# Fitting a minibinder to the helical face of a CheX-like domain

The surface this binder covers is a patch of helices and adjoining loops, rich in methionine and aromatic side chains and bordered by serines and glutamates. It belongs to a chemotaxis phosphatase CheX-like domain-containing protein from Tumebacillus. The 94-residue binder meets it mainly through its third helix, with further contacts from the preceding loop and the fourth helix.

Target sequence: MQVNEVITAILNSAIEGSASVFPFPLTTQKPSLVKTSFPMNATAVLIGVTGDLRGRFLLVAEDSVFASVAESMYGMTLSGEMLNSFVGEIGNIVAGTMATKLSLRKFRVDITPPTVLSGSTTISGFKSAIQVPVDAGERGQLTLLLIFEE

Starting binder: MSKEEAKKEIEKYAEEALKLIESGSDNNEEIEELAEKALEIVLPRIRANDGNIKNPEQRQLRISGLKALMRQFIKQGKLKIFLKNIKKIWKAIN

Every structure here, and every gain, loss or tie, is computed rather than measured. Each step mutates the binder and compares it with the parent sequence, meaning the best design up to that point.

## The edge around target Met76 and Met82

Step 1. What does Phe73Val + Gln76Phe do?

Result: The variant is far inferior by the score, with no reliable binding pose. In the parent sequence, both positions lie on the third helix: Phe73 rests against target Met76 and Met82, and Gln76 hydrogen-bonds to target Glu81. The pair removes a broad ring from one site and a hydrogen-bond donor from the other, so either could be responsible.

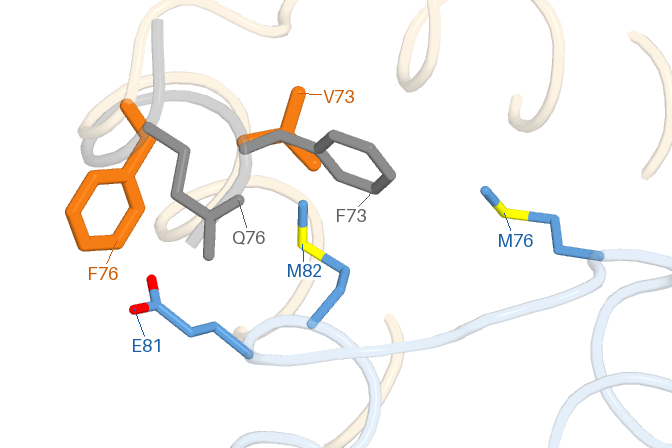
Phe73Val + Gln76Phe laid onto the parent pose near target Met76, Glu81 and Met82, with old side chains gray, new ones orange and target residues blue. The close-ups each come from a single predicted structure, whose polar contacts are dashed; only those that persist from model to model count as bonds in the text.

Step 2. How does Phe73Asn fare?

Result: It comes out far behind in the prediction, again without a dependable pose. This time position 73 changes alone. Methionines pack well against aromatic rings, and a small polar amide is probably a poor substitute beside target Met76 and Met82.

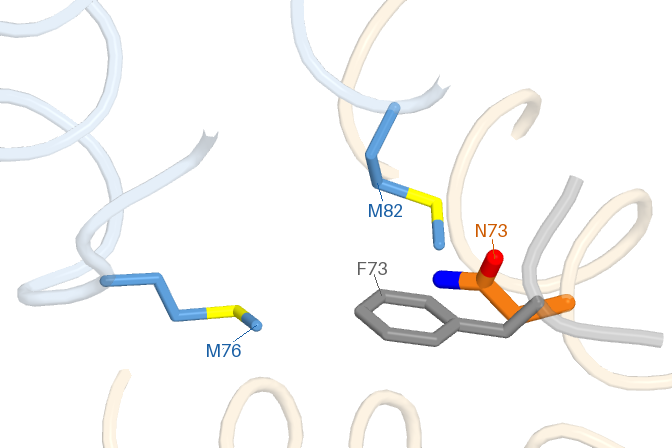
Phe73Asn laid onto the parent pose, with target Met76 and Met82.

Step 3. What happens with Gln72Ala?

Result: The mutation is predicted to stabilize the complex greatly, and it joins the parent sequence. Gln72, on the third helix, lay against target Met82 and Ser85, which alanine only grazes. Meanwhile binder Gln76 gains packing against target Glu81 and Met82, and binder Glu57 reaches target Ile93. A shorter side chain may let the helix settle more comfortably, and alanine also favors helical structure.

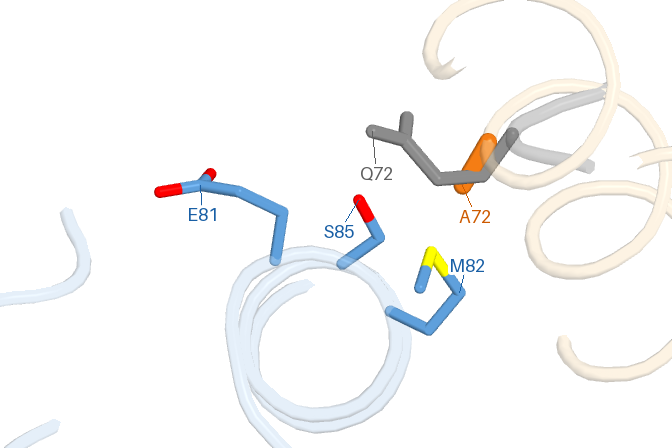
Gln72Ala beside target Glu81, Met82 and Ser85.

Step 4. What is the effect of Leu69Lys?

Result: The variant is expected to be a much weaker binder, and it finds no convincing pose. Leu69 projects from the third helix into a cluster formed by target Tyr74, Leu78, Met82 and Phe86. Lysine would bring a charge into these nonpolar surroundings, probably at a high cost in lost hydration.

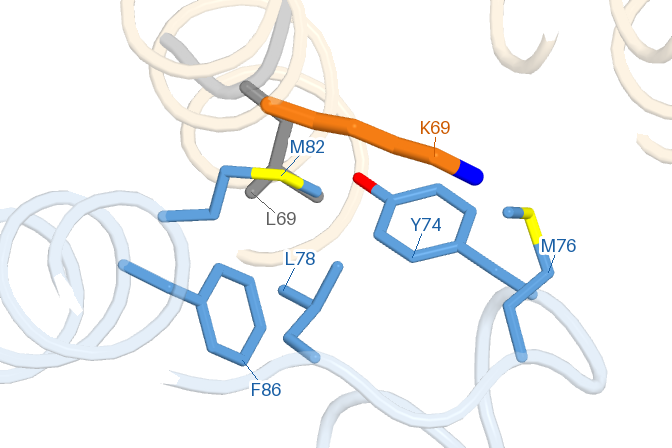
Leu69Lys among target Tyr74, Met76, Leu78, Met82 and Phe86.

## The binder's loop and flanking helices

Step 5. Where does Glu36Ser + Asn55Arg leave the design?

Result: It comes out ahead in the prediction, and both mutations are carried forward. Position 36, on the second helix, has no consistent target contact before or after. In the loop, Asn55 touched target Ser20 and hydrogen-bonded to its backbone, while Arg55 has no regular partner at this stage. The contacts do not explain the gain, and neither mutation can be credited separately.

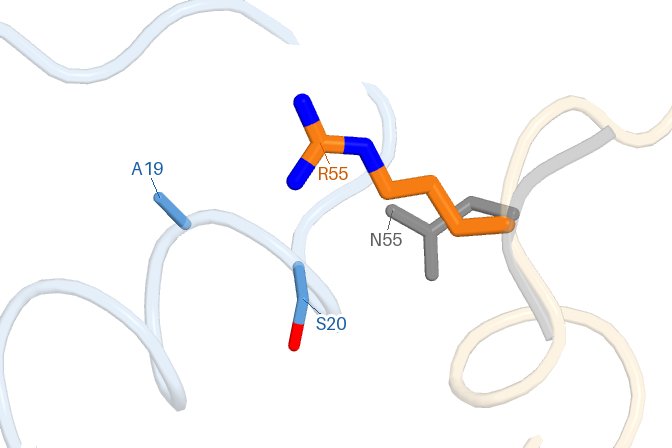
Asn55Arg near target Ala19 and Ser20.

Step 6. How does Ile89Glu compare?

Result: This mutation is predicted to destabilize the complex. On the binder's fourth helix, Ile89 packed against target Tyr74 and Met76, whereas glutamate only brushes target Met73 and Tyr74. Binder Phe73 also loses its contact with target Met76. A carboxylate seems ill suited to covering this greasy patch.

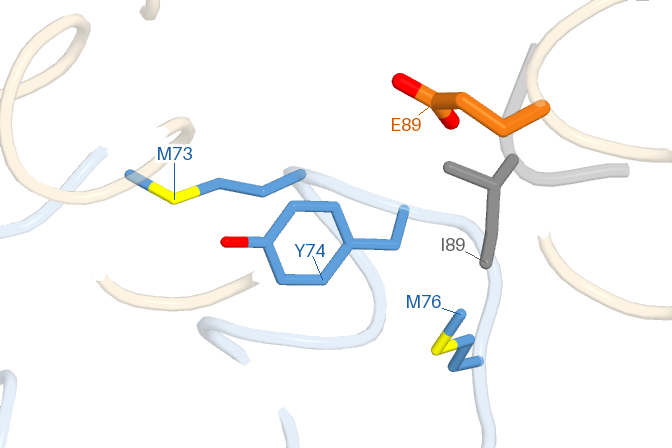
Ile89Glu with target Met73, Tyr74 and Met76.

## The third helix, from target Ile93 to Tyr74

Step 7. What comes of Glu57Lys + Ser64Gln?

Result: By the score, the pair is far inferior. Glu57 lay against target Ser20, Val21 and Ile93, but lysine keeps no lasting contact. Ser64 hydrogen-bonded to target Glu89, and glutamine instead leans on target Ile93. The binder shifts, gaining contacts around target Ser85 while its Gln58 loses those with target Val21, Phe22 and Pro23. The charge reversal, the lost hydrogen bond or both could be at fault.

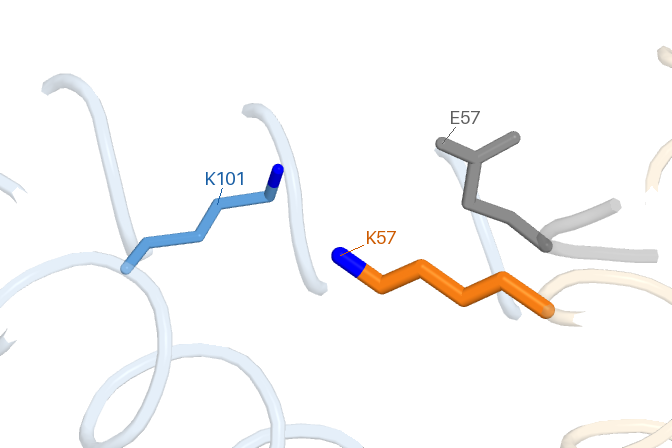
Glu57Lys near target Lys101, with the old binder laid onto the new pose.

Step 8. What does Leu66Tyr do to the complex?

Result: It is predicted to destabilize it severely. Like leucine, Tyr66 packs against target Tyr74 and hydrogen-bonds to it through the binder backbone, and the new ring also reaches target Met76. However, the fourth helix loses contacts: binder Lys88 with target Gly75, Ile89 with target Met76, and Ala92 with target Tyr74. The larger side chain may crowd that helix away, outweighing the contacts gained.

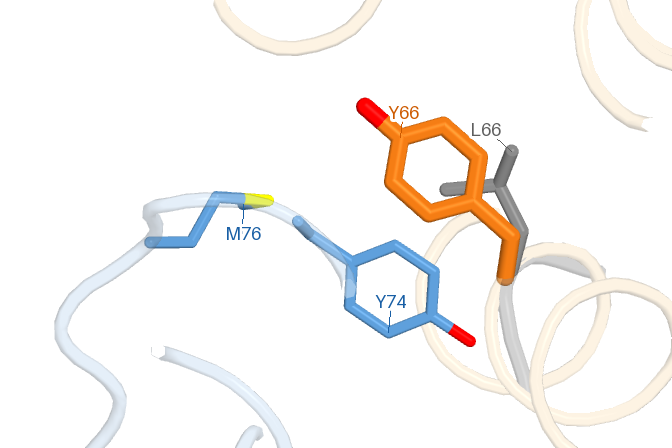
Leu66Tyr next to target Tyr74 and Met76.

Step 9. How does the design respond to Leu61Trp?

Result: A much weaker binder is expected. Leu61 nestled among target Met73, Phe86, Glu89, Ile90 and Ile93, with a backbone hydrogen bond to target Tyr74. Tryptophan touches only target Ser20 and Ile93, and binder Gln58 loses its hydrogen bond to the backbone of target Phe22. The double ring appears too large for the pocket that leucine fills.

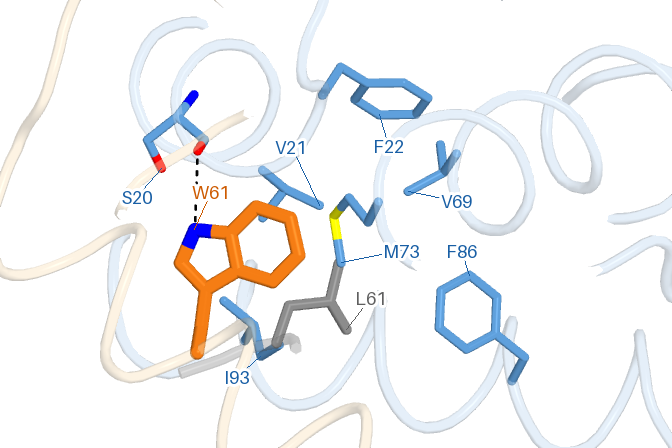
Leu61Trp with target Ser20, Val21, Phe22, Val69, Met73, Phe86 and Ile93.

Step 10. What about Gln60Leu?

Result: The variant falls far behind in the prediction, and no trustworthy pose emerges. Gln60 packed against target Ile93, a partner that might seem to suit leucine. That contact does not explain the loss, but a hydrophobic neighbor evidently does not guarantee that a hydrophobic replacement will help.

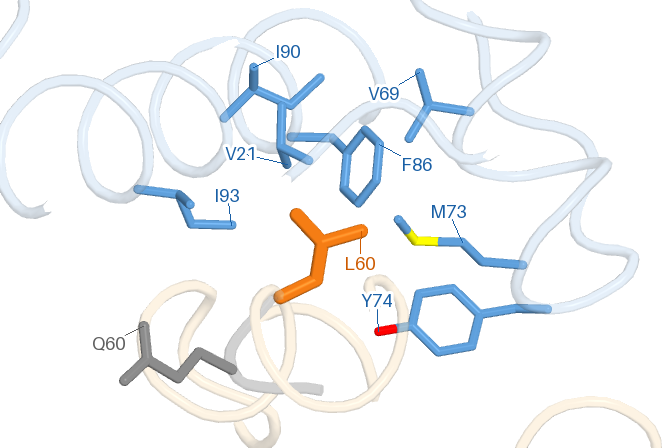
Gln60Leu with target Val21, Val69, Met73, Tyr74, Phe86, Ile90 and Ile93.

Step 11. What follows from Gly65Trp?

Result: It is far inferior by the score, and the binder cannot be placed with confidence. Gly65 makes only glancing contact with target Tyr74, Phe86 and Glu89. Having no side chain probably lets the helix lie close to the target here, leaving little room for tryptophan.

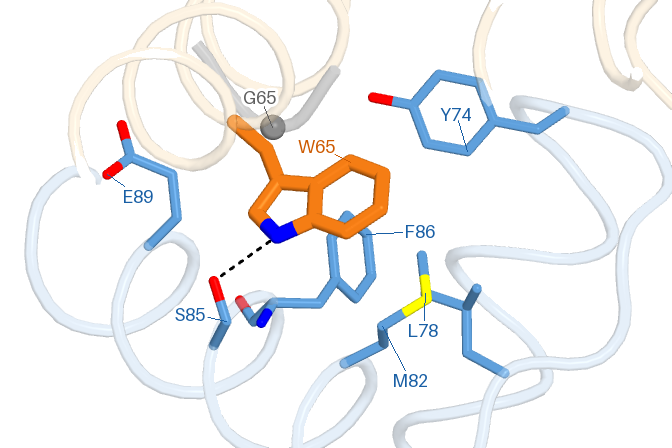
Gly65Trp with target Tyr74, Leu78, Met82, Ser85, Phe86 and Glu89.

Step 12. How does Leu69Lys fare now that the parent sequence carries Ser36 and Arg55?

Result: Once more it is predicted to destabilize the complex heavily, leaving no reliable pose. Leu69 still sits against target Tyr74, Leu78, Met82 and Phe86, so the same penalty for burying a charge probably applies.

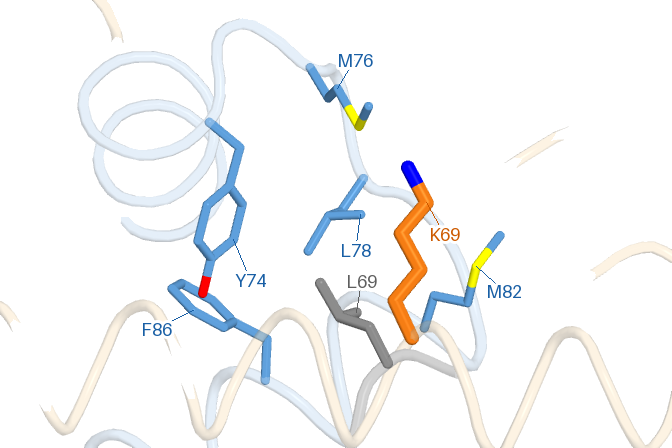
Leu69Lys in the updated parent sequence, with target Tyr74, Met76, Leu78, Met82 and Phe86.

Step 13. What does Leu66Val change?

Result: It comes out behind in the prediction, though by less than tyrosine did. Valine keeps both the packing and the backbone hydrogen bond with target Tyr74, so the contacts offer no clear explanation. It is shorter than leucine and less at home in a helix, either of which could matter. With larger and smaller residues both losing, leucine looks well matched to this site.

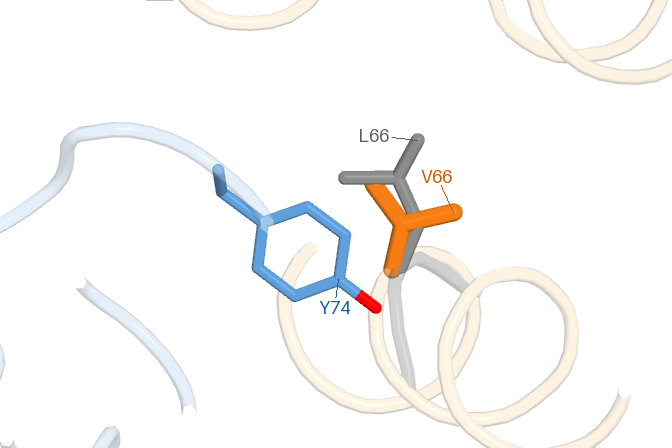
Leu66Val against target Tyr74.

Step 14. What is the outcome of Gly65Leu?

Result: The variant is expected to be a weaker binder. Where glycine hardly touched the target, leucine packs against its Met73, Phe86, Glu89 and Ile93. But the pose moves, and binder Glu57 loses target Ser20 and Ile93 while binder Gln58 loses target Val21. As with tryptophan, the likely problem is bulk, with the new contacts coming at the expense of the wider fit.

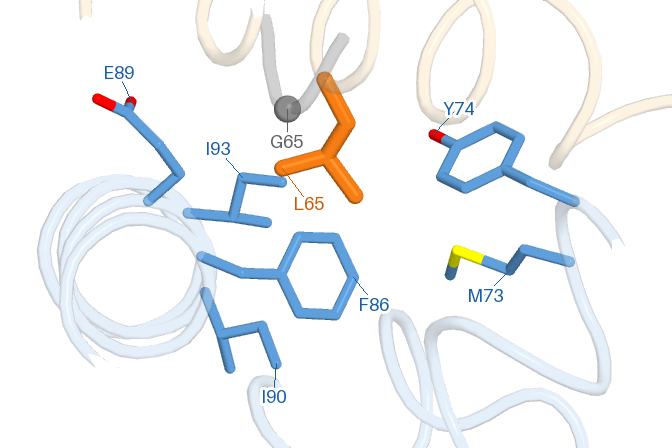
Gly65Leu with target Met73, Tyr74, Phe86, Glu89, Ile90 and Ile93.

## Beside target Ser20 and Met73

Step 15. How does Glu57Val + Gln58Met turn out?

Result: It is about level by the score, so the parent sequence stays. At the start of the third helix, Val57 only skims target Ser20, Val21 and Ile93, which glutamate packed against, along with target Thr97. Met58 keeps glutamine's packing on target Val21, Pro23 and Met73 but cannot make its hydrogen bonds to the backbone of target Ser20 and Phe22. Together, these losses appear cheap or are offset.

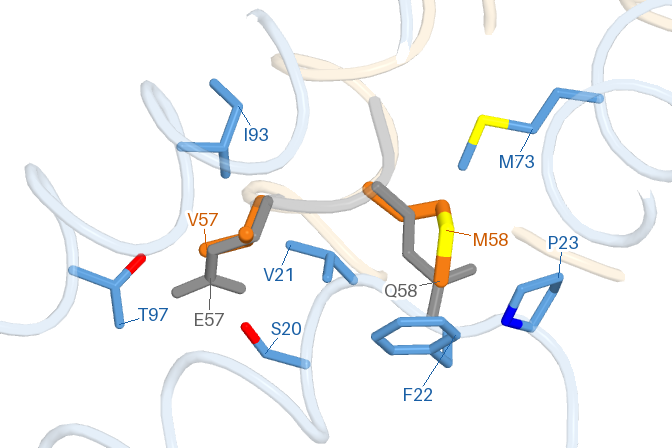
Glu57Val + Gln58Met with target Ser20, Val21, Phe22, Pro23, Met73, Ile93 and Thr97.

Step 16. What does Arg62Met bring?

Result: The variant is superior by the score and becomes the parent sequence. Arg62, on the third helix, packed against target Met73 and hydrogen-bonded through its backbone to target Tyr74. Methionine keeps both interactions and adds packing against that tyrosine, although binder Glu57 loses touch with target Ile93. A flexible, uncharged side chain plausibly suits these two nonpolar neighbors better than a charged one.

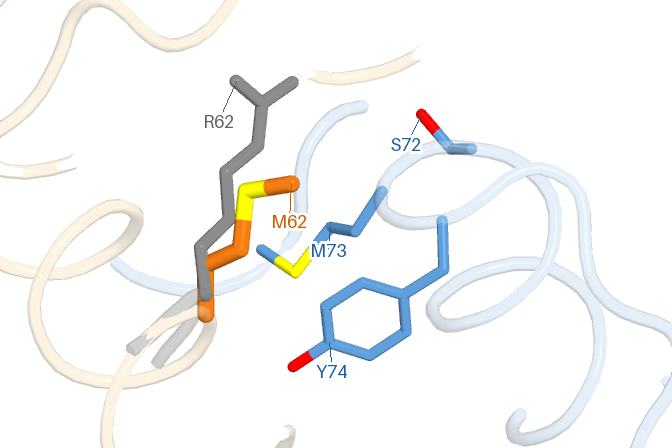
Arg62Met beside target Ser72, Met73 and Tyr74.

Step 17. What does Gln58Met do by itself?

Result: The prediction shows essentially no change, and Gln58 is retained. Methionine again covers target Val21, Pro23 and Met73 while giving up the hydrogen bonds to the backbone of target Ser20 and Phe22. Nonpolar packing may make up for those bonds, or they may contribute little.

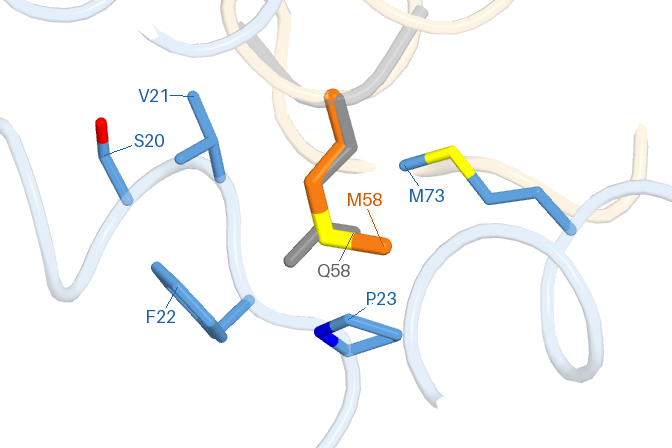
Gln58Met with target Ser20, Val21, Phe22, Pro23 and Met73.

## The assembled interface

The best design carries Glu36Ser + Asn55Arg + Arg62Met + Gln72Ala. It comes out far ahead of the starting binder in the prediction, with a confidently modelled interface. In this model, Arg55 does reach the target, packing against its Ser20 and hydrogen-bonding to the backbone of its Ala19.

Final binder: MSKEEAKKEIEKYAEEALKLIESGSDNNEEIEELASKALEIVLPRIRANDGNIKRPEQRQLMISGLKALMRAFIKQGKLKIFLKNIKKIWKAIN

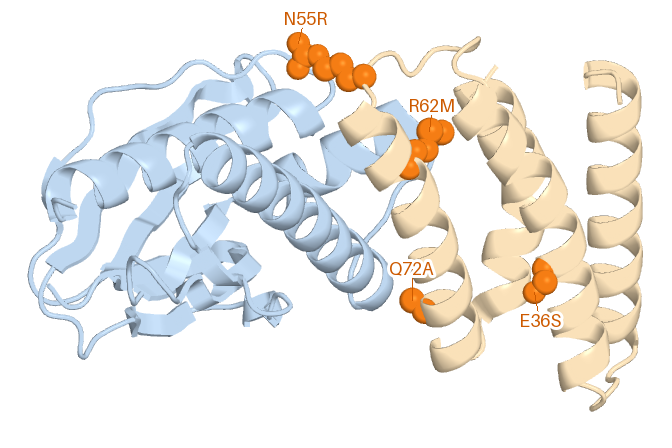
The whole final complex, with the target pale blue, the binder pale orange and side chains that differ from the start as orange spheres.

## What this target wants

The predictions favor a closely fitted, nonpolar face on the binder's third helix. Leu61 fills the pocket lined by target Met73, Phe86, Ile90 and Ile93. Met62, Leu66 and Leu69 gather around target Tyr74, while Phe73 and the fourth helix's Ile89 cover target Met76. Small residues are favored between these anchors, with glycine at binder position 65 and alanine at 72.

Around that core, the models favor keeping binder Gln60 beside target Ile93. Binder Ser64 hydrogen-bonds to target Glu89 and Gln76 lies against target Glu81, though neither was tested alone. Position 58 accepts glutamine or methionine about equally.

The changes to avoid, by these predictions, are charges at binder positions 69 and 89, a small polar residue at 73, and added bulk at 61, 65 or 66. New contacts at a mutated residue are worth having only when the rest of the interface stays well seated.